# Nanobody variants against a DUF2237 domain-containing protein

Target, a DUF2237 domain-containing protein: MSDDHDDRNVRGEPLSPCCSEPPTGYLRDGCCRHVEEDLGRHEVCAVVTQEFLEYSREQGNDLVTPRPELEFPGLHPGDRWCLCIGRWLEAKEEGVAPPVDLSATNEAVLETVEMETLEAYAAED

Starting nanobody (numbered sequentially, not by an antibody scheme): QLQLVESGGGLVQAGGSMRLSCAASRNIDNYAMGWHRQAPGKQRELVAKIFYELTDYADSVKGRFTISRDNTKNTVYLQMNSLKVEDTAVYYCAAADPPPALHYWGQGTQVTVSS

Here is the predicted structure of the unmutated complex.
Amino acid sequence: MSDDHDDRNVRGEPLSPCCSEPPTGYLRDGCCRHVEEDLGRHEVCAVVTQEFLEYSREQGNDLVTPRPELEFPGLHPGDRWCLCIGRWLEAKEEGVAPPVDLSATNEAVLETVEMETLEAYAAED
Amino acid sequence: QLQLVESGGGLVQAGGSMRLSCAASRNIDNYAMGWHRQAPGKQRELVAKIFYELTDYADSVKGRFTISRDNTKNTVYLQMNSLKVEDTAVYYCAAADPPPALHYWGQGTQVTVSS
């Protein structure tokens, strides 16, 4: 399981890329990998929405403003991004969780979130 | 810029307990927080992490260490019980700003466990 190319998605298939341009993920390789050192567990590939981005900014997590010193271009509605499990769950509790790309969401998320919950938020396309 | 200051380290006998504190210079509600340690001659390793209600621990400390936080004091704690000589290390507090995964580190606090 811990081979650098062996992450699996929540369906048990090889993990698909979430977004390569700009590269998302803890390792900035475009994938929502499970990395032991990743304090936030950036394992949920989300299709961010206007509502989520506004909510996230209000909660002190500004995902819209570019941070060039960190090579972060800022996100727009429709962008795919590897979100921390905790931030996705916070948004869900407030009714603003973005859709999830299940093929690009790490199976490790299932330790915390049930599959039927993720399926309820599955992104179309 | 987030600053982190560890305290609570020192000398303790094997089998004893110790609590480390990590004071943050500002609100940490939205940060993933963790403790790492580095023993002489070894690589730094993750000990425990916490983000909201989600906690995780290194196998070597499960059942003995507990991470917690008090957001009203902008402080993260590591409660260390049943200490072993192998737990001797410099312990570092860390915080991650999830996108773009920027990490902040404290200066470290020495924990020495004697037999």

All structures and binding outcomes here were predicted by computation, and none was measured.

## 1. Asp29 to Arg

Mutating binder Asp29 to Arg in CDR1 gave a predicted gain over the starting design, the first reference. The aspartate had made no consistent contact, whereas arginine formed a salt bridge with target Glu90. Replacing a negative charge near that helical glutamate with a positive one probably helped, although CDR3 lost packing against target Leu63 and Tyr26. This variant became the reference.

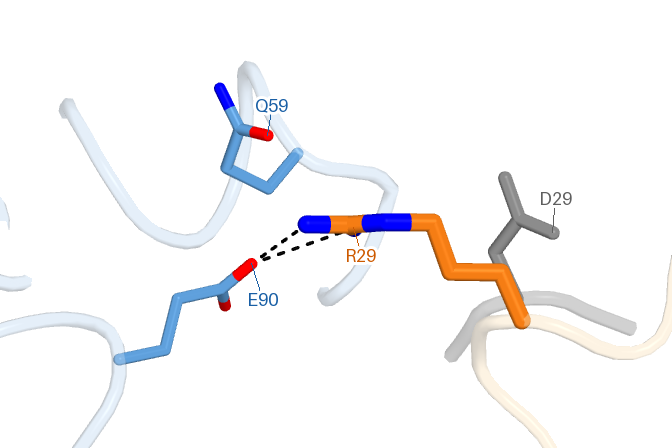
Asp29 to Arg, with the old side chain in gray, the new one in orange, and target Gln59 and Glu90 in blue. These views use one predicted model apiece and draw its polar contacts as dashes; the text counts only contacts that most of the models share.

## 2. Arg29 to Asp and Ala32 to Tyr

The CDR1 mutations Arg29 to Asp and Ala32 to Tyr scored below the reference. They removed the arginine that paired with target Glu90 and put a large ring where alanine had rested against target Leu39. The variant could not be placed reliably on the target, so its contacts were unknown and neither mutation could be blamed alone.

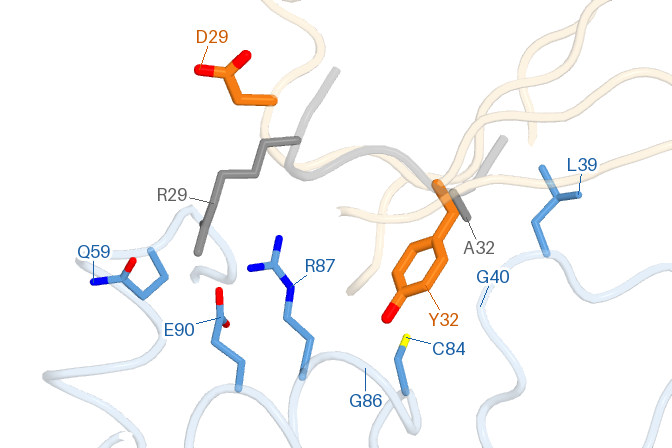
Ala32 to Tyr and Arg29 to Asp, with target residues including Leu39, Arg87 and Glu90.

## 3. Arg29 to Asp and His103 to Tyr

With Arg29 to Asp and, in CDR3, His103 to Tyr, the binder ranked worse. Histidine had only grazed the target, while tyrosine lay against target Tyr26 and Leu39 and hydrogen-bonded to Tyr26 and the backbone of Glu37 and Leu39. Binder Asp29, however, lost the salt bridge to target Glu90. The returning acid may have outweighed the tyrosine's new contacts, and neither mutation was kept.

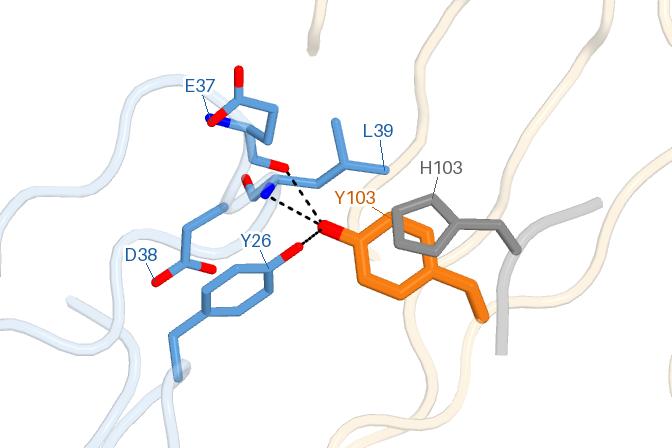
His103 to Tyr, with target Tyr26, Glu37, Asp38 and Leu39.

## 4. Tyr52 to Asn and Ala94 to Leu

Tyr52 to Asn in CDR2 and Ala94 to Leu in CDR3 brought a predicted loss. In the reference, the tyrosine covered Gly86, Arg87 and Glu90 on a target helix and hydrogen-bonded to Glu90, while the alanine just reached target Leu39. Asparagine may have been too small to cover that helix, but the variant gave no trustworthy complex in which to check this.

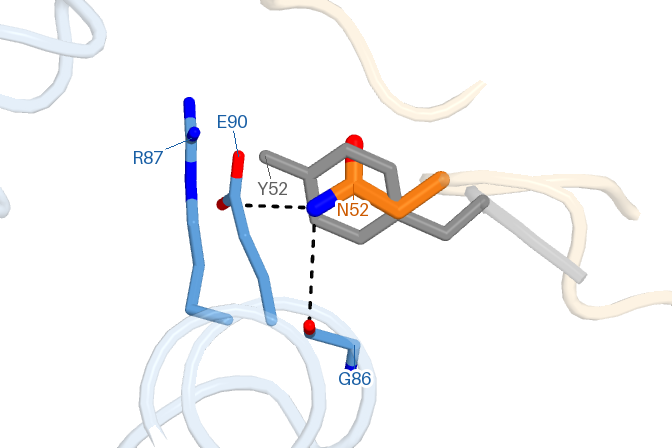
Tyr52 to Asn, with target Gly86, Arg87 and Glu90.

## 5. Tyr52 to Phe and Pro98 to His

The variant carrying Tyr52 to Phe and Pro98 to His was predicted to bind far better and became the reference. Phenylalanine still covered target Gly86, Arg87 and Glu90 without the hydrogen bond to Glu90, suggesting that the hydroxyl was dispensable. In CDR3, histidine gave up proline's packing against target Cys84 and Arg87 and made a backbone hydrogen bond to target Arg67. These contacts did not explain the size of the gain or show which mutation supplied it.

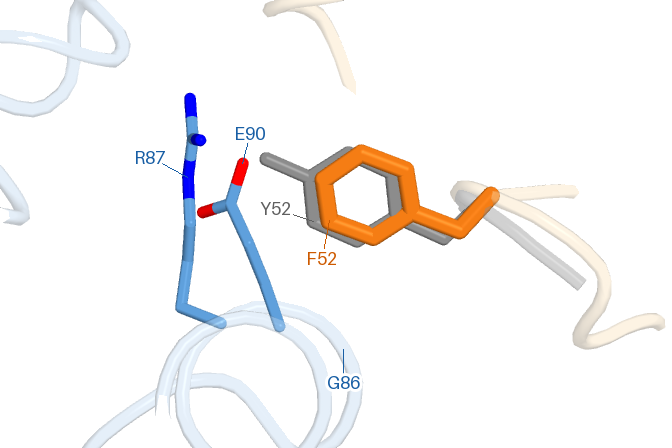
Tyr52 to Phe, with target Gly86, Arg87 and Glu90.

## 6. Ala32 to Trp and Ala95 to Tyr

The modelled interface deteriorated sharply with Ala32 to Trp in CDR1 and Ala95 to Tyr in CDR3. Tryptophan reached target Arg41 as well as Leu39, while tyrosine, like the alanine before it, only brushed Leu39. The binder shifted, and its Arg29 lost both the salt bridge to target Glu90 and a hydrogen bond to the target Gln59 backbone. The added bulk probably did not fit the previous arrangement, and the reference stood.

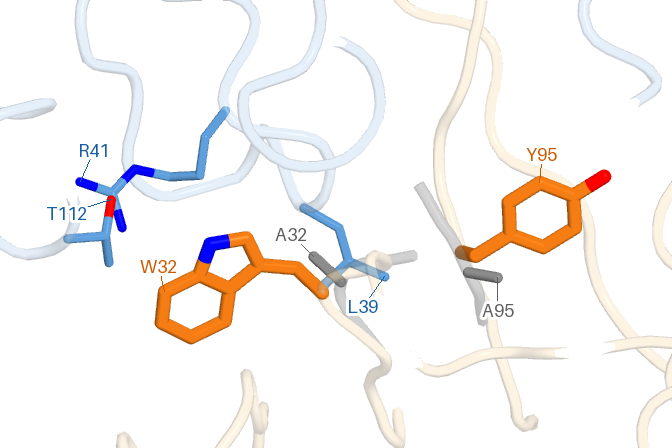
Ala32 to Trp and Ala95 to Tyr, with the old binder laid onto the new pose beside target Leu39, Arg41 and Thr112.

## 7. Ala101 to Ile

Ala101 to Ile in CDR3 scored about level with the reference and was not retained. Alanine had no stable partner, whereas isoleucine settled against target Tyr26 and His42. Extra packing against these loop residues was not enough for a predicted gain.

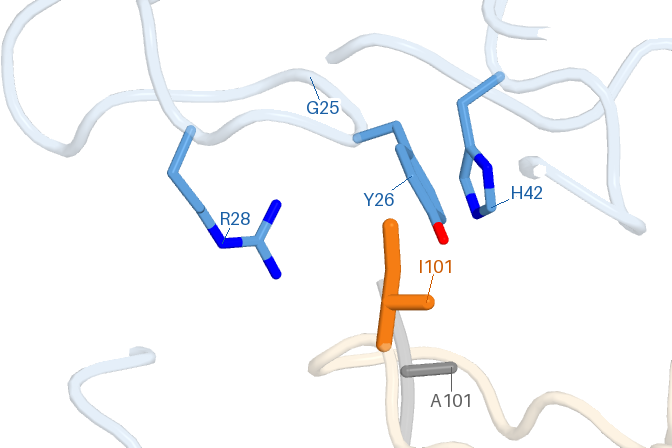
Ala101 to Ile, with target Gly25, Tyr26, Arg28 and His42.

## 8. Ala94 to Met and Ala96 to Tyr

Ala94 to Met and Ala96 to Tyr, both in CDR3, ranked far worse and were dropped. Both new side chains lay against target Leu39, which binder Ala96 had already contacted and Ala94 had only skimmed. Binder Leu46 also met that leucine, while binder His103 lost its contact with target Tyr26. Crowding around target Leu39 was a plausible cause, as in variant 6.

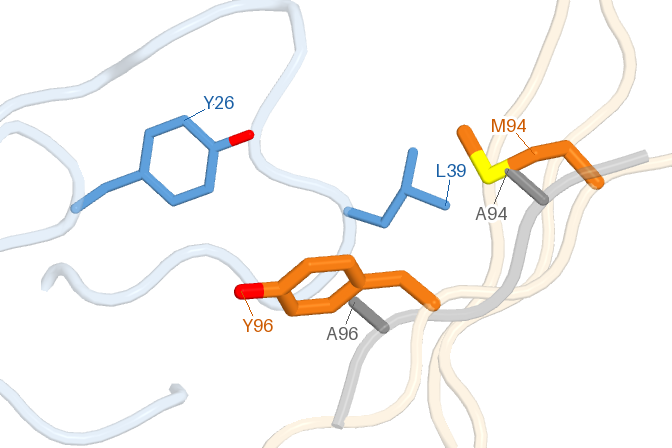
Ala96 to Tyr and Ala94 to Met, with target Tyr26 and Leu39.

## 9. Leu54 to Val and His103 to Phe

Together, Leu54 to Val in CDR2 and His103 to Phe in CDR3 scored above the reference and were carried forward. Valine kept the contact with target Ile85 and exchanged Thr112 for Arg41. Phenylalanine offered a nonpolar ring to target Leu39, where histidine had leaned on Tyr26.

New hydrogen bonds also joined binder Lys49 to the target Val35 backbone, the binder Thr55 backbone to target Arg41, and binder Asp56 to target His34. The shorter valine may have let CDR2 sit closer, although neither mutation was tested alone.

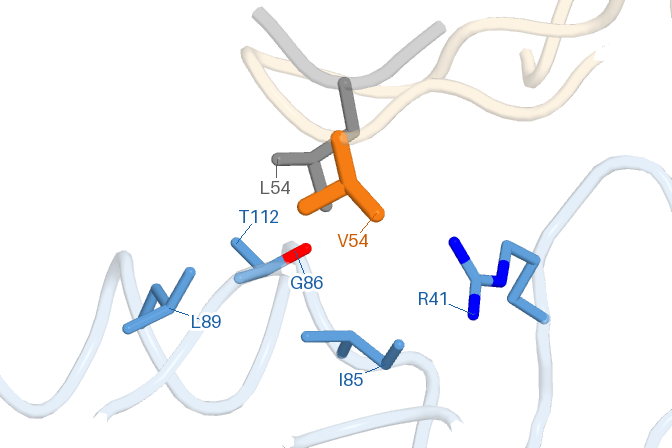
Leu54 to Val, with target residues including Arg41, Ile85 and Thr112.

## 10. His98 to Pro and Pro99 to Leu

His98 to Pro and Pro99 to Leu left the ranking essentially unchanged, so the reference stayed. Binder position 98 traded a hydrogen bond with target Asn61 for packing against Cys84, and leucine took over proline's contacts with target Leu63 and Phe72. Histidine therefore seemed dispensable, at least with leucine next to it.

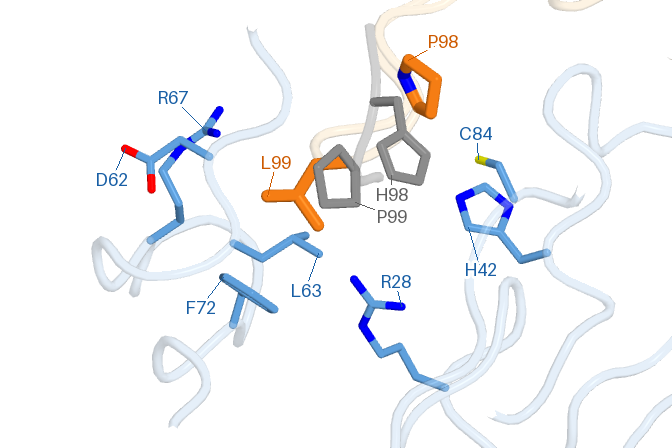
Pro99 to Leu and His98 to Pro, with target residues including Leu63, Phe72 and Cys84.

## 11. Arg29 to Tyr and Lys49 to Trp

Arg29 to Tyr with Lys49 to Trp produced a large predicted loss. The CDR2 lysine had hydrogen-bonded to the backbone of target Val35, Glu36 and Asp38 while lying along Leu39 and Arg41. Tryptophan kept only the Leu39 contact, tyrosine replaced the salt bridge to target Glu90 with a hydrogen bond and packing, and the binder moved. Losing the lysine probably mattered, since tryptophan cannot serve several backbone carbonyls as an ammonium group can, but its share was not isolated.

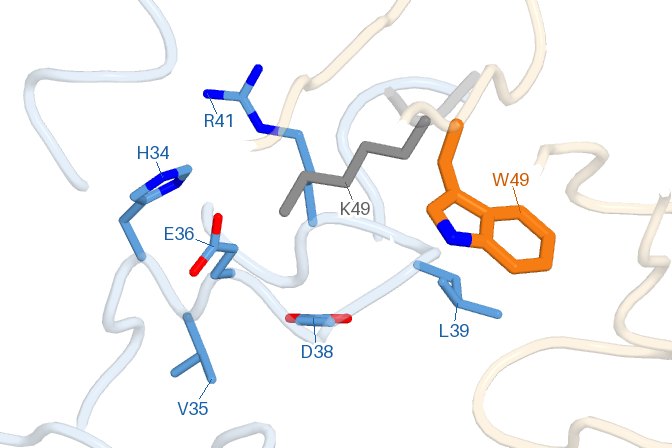
Lys49 to Trp, with target residues including Val35, Glu36, Asp38 and Leu39.

## 12. Arg29 to Asp and Phe52 to Tyr

A binder with Arg29 to Asp and Phe52 to Tyr was predicted to bind worse. Aspartate lost arginine's bonds to target Gln59 and Glu90. Tyrosine preserved the helix packing and added hydrogen bonds to target Arg87 and Glu90, while binder Val54 and Asp56 lost their respective contacts with target Arg41 and His34. As in variant 3, extra hydrogen bonds did not rescue a binder bearing Asp29.

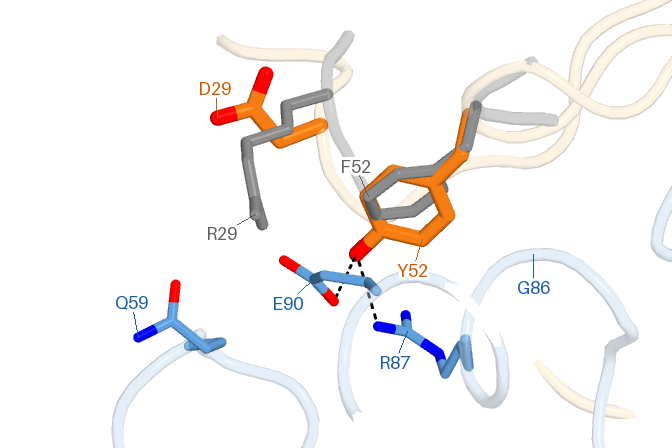
Phe52 to Tyr and Arg29 to Asp, with target Gln59, Gly86, Arg87 and Glu90.

## 13. Phe52 to Pro and Ala95 to Gly

Phe52 to Pro and Ala95 to Gly scored below the reference and were set aside. Proline touched target Gly86 and Glu90 but lacked phenylalanine's contact with Arg87. Glycine, like alanine, made only marginal contact with target Leu39. Reduced coverage of the helix or altered backbone flexibility at either site could have accounted for the loss.

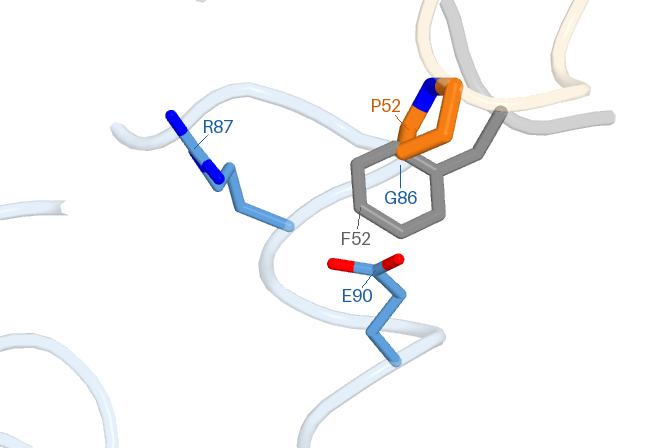
Phe52 to Pro, with target Gly86, Arg87 and Glu90.

## 14. Pro99 to Leu and Pro100 to Ile

With Pro99 to Leu and Pro100 to Ile in CDR3, the modelled interface improved, making this variant the reference. Leucine kept the contact with target Phe72 and exchanged Leu63 for Arg67. Isoleucine met target Gly40 and His42, where proline had faced Arg28 and Leu70, and binder Ala101 now reached target Leu70. Removing the adjacent prolines may have freed the loop to fit differently. The leucine had also appeared in variant 10 without a net gain, so the credit went to the pair.

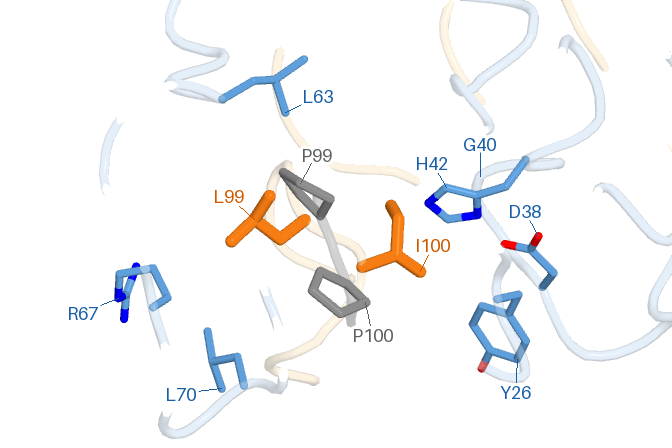
Pro99 to Leu and Pro100 to Ile, with target residues including Gly40, His42, Arg67 and Leu70.

## 15. Arg29 to Lys

Arg29 to Lys ranked about the same, and arginine was retained. Lysine preserved the salt bridge to target Glu90 and still hydrogen-bonded to Gln59, without arginine's close approach to the like-charged target Arg87. Either positive side chain appeared to suit this site.

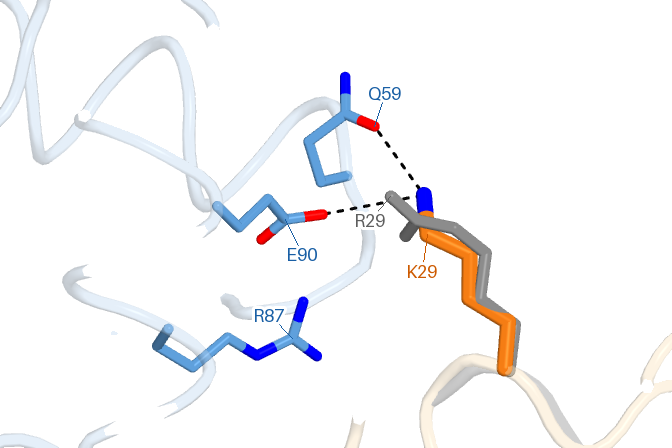
Arg29 to Lys, with target Gln59, Arg87 and Glu90.

## 16. Arg29 to Phe and Ala101 to Lys

Arg29 to Phe and Ala101 to Lys gave no clear predicted change and were not adopted. Phenylalanine lost the bonds to target Gln59 and Glu90, making only glancing contact. Lysine kept alanine's contact with target Leu70 and added a salt bridge to Glu71, though close to the positive target Arg28. One salt bridge may have offset the other, or avoiding an acid at binder position 29 may have mattered more than the bridge itself.

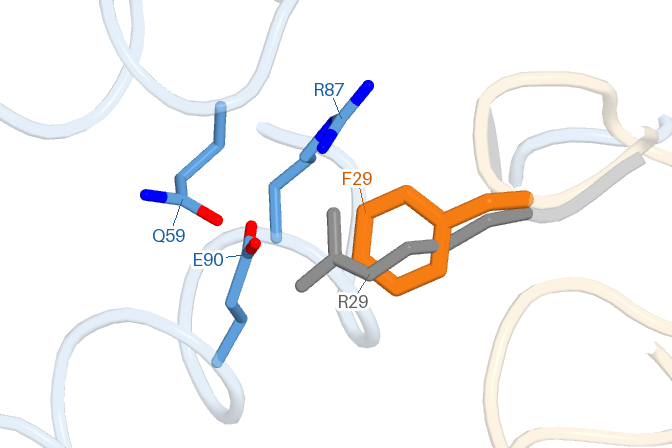
Arg29 to Phe, with target Gln59, Arg87 and Glu90.

## The final design and what the predictions favored

Variant 14 was the best overall, ranking far better than the start with a confidently predicted interface. It carried Asp29 to Arg, Tyr52 to Phe, Leu54 to Val, Pro98 to His, Pro99 to Leu, Pro100 to Ile and His103 to Phe.

Final sequence: QLQLVESGGGLVQAGGSMRLSCAASRNIRNYAMGWHRQAPGKQRELVAKIFFEVTDYADSVKGRFTISRDNTKNTVYLQMNSLKVEDTAVYYCAAADHLIALFYWGQGTQVTVSS

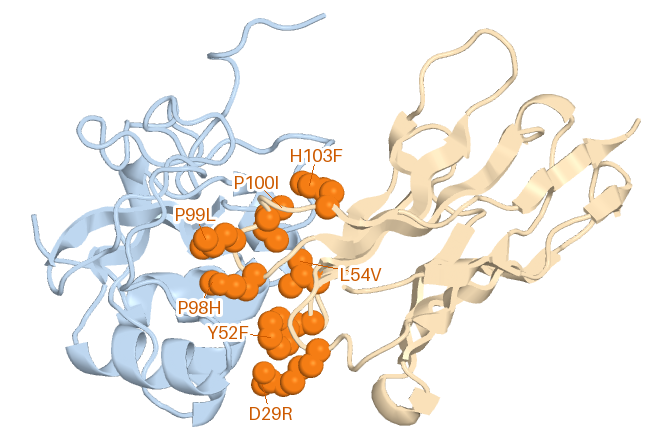
The final complex, with the target in pale blue, the binder in pale orange and side chains that differ from the start as orange spheres.

At the target helix bearing Gly86, Arg87 and Glu90, the predictions favored aromatic cover from binder Phe52, alongside the unvaried Phe51, and arginine or lysine at binder position 29. The target loop from His34 to Arg41 was held by hydrogen bonds from binder Lys49, Thr55 and Asp56, with compact Val54 and nonpolar Phe103 packed beside it. Near target Leu39, the better designs kept small alanines at binder positions 32, 94, 95 and 96. Further along CDR3, hydrophobic Leu99 and Ile100 together were favored over paired prolines.

The predictions argued against aspartate at binder position 29 and, on the evidence of paired mutations only, against bulky replacements for those alanines, loss of the aromatic ring at position 52, and tryptophan in place of Lys49. Added contacts alone were a poor guide to predicted binding, especially when existing ones were lost.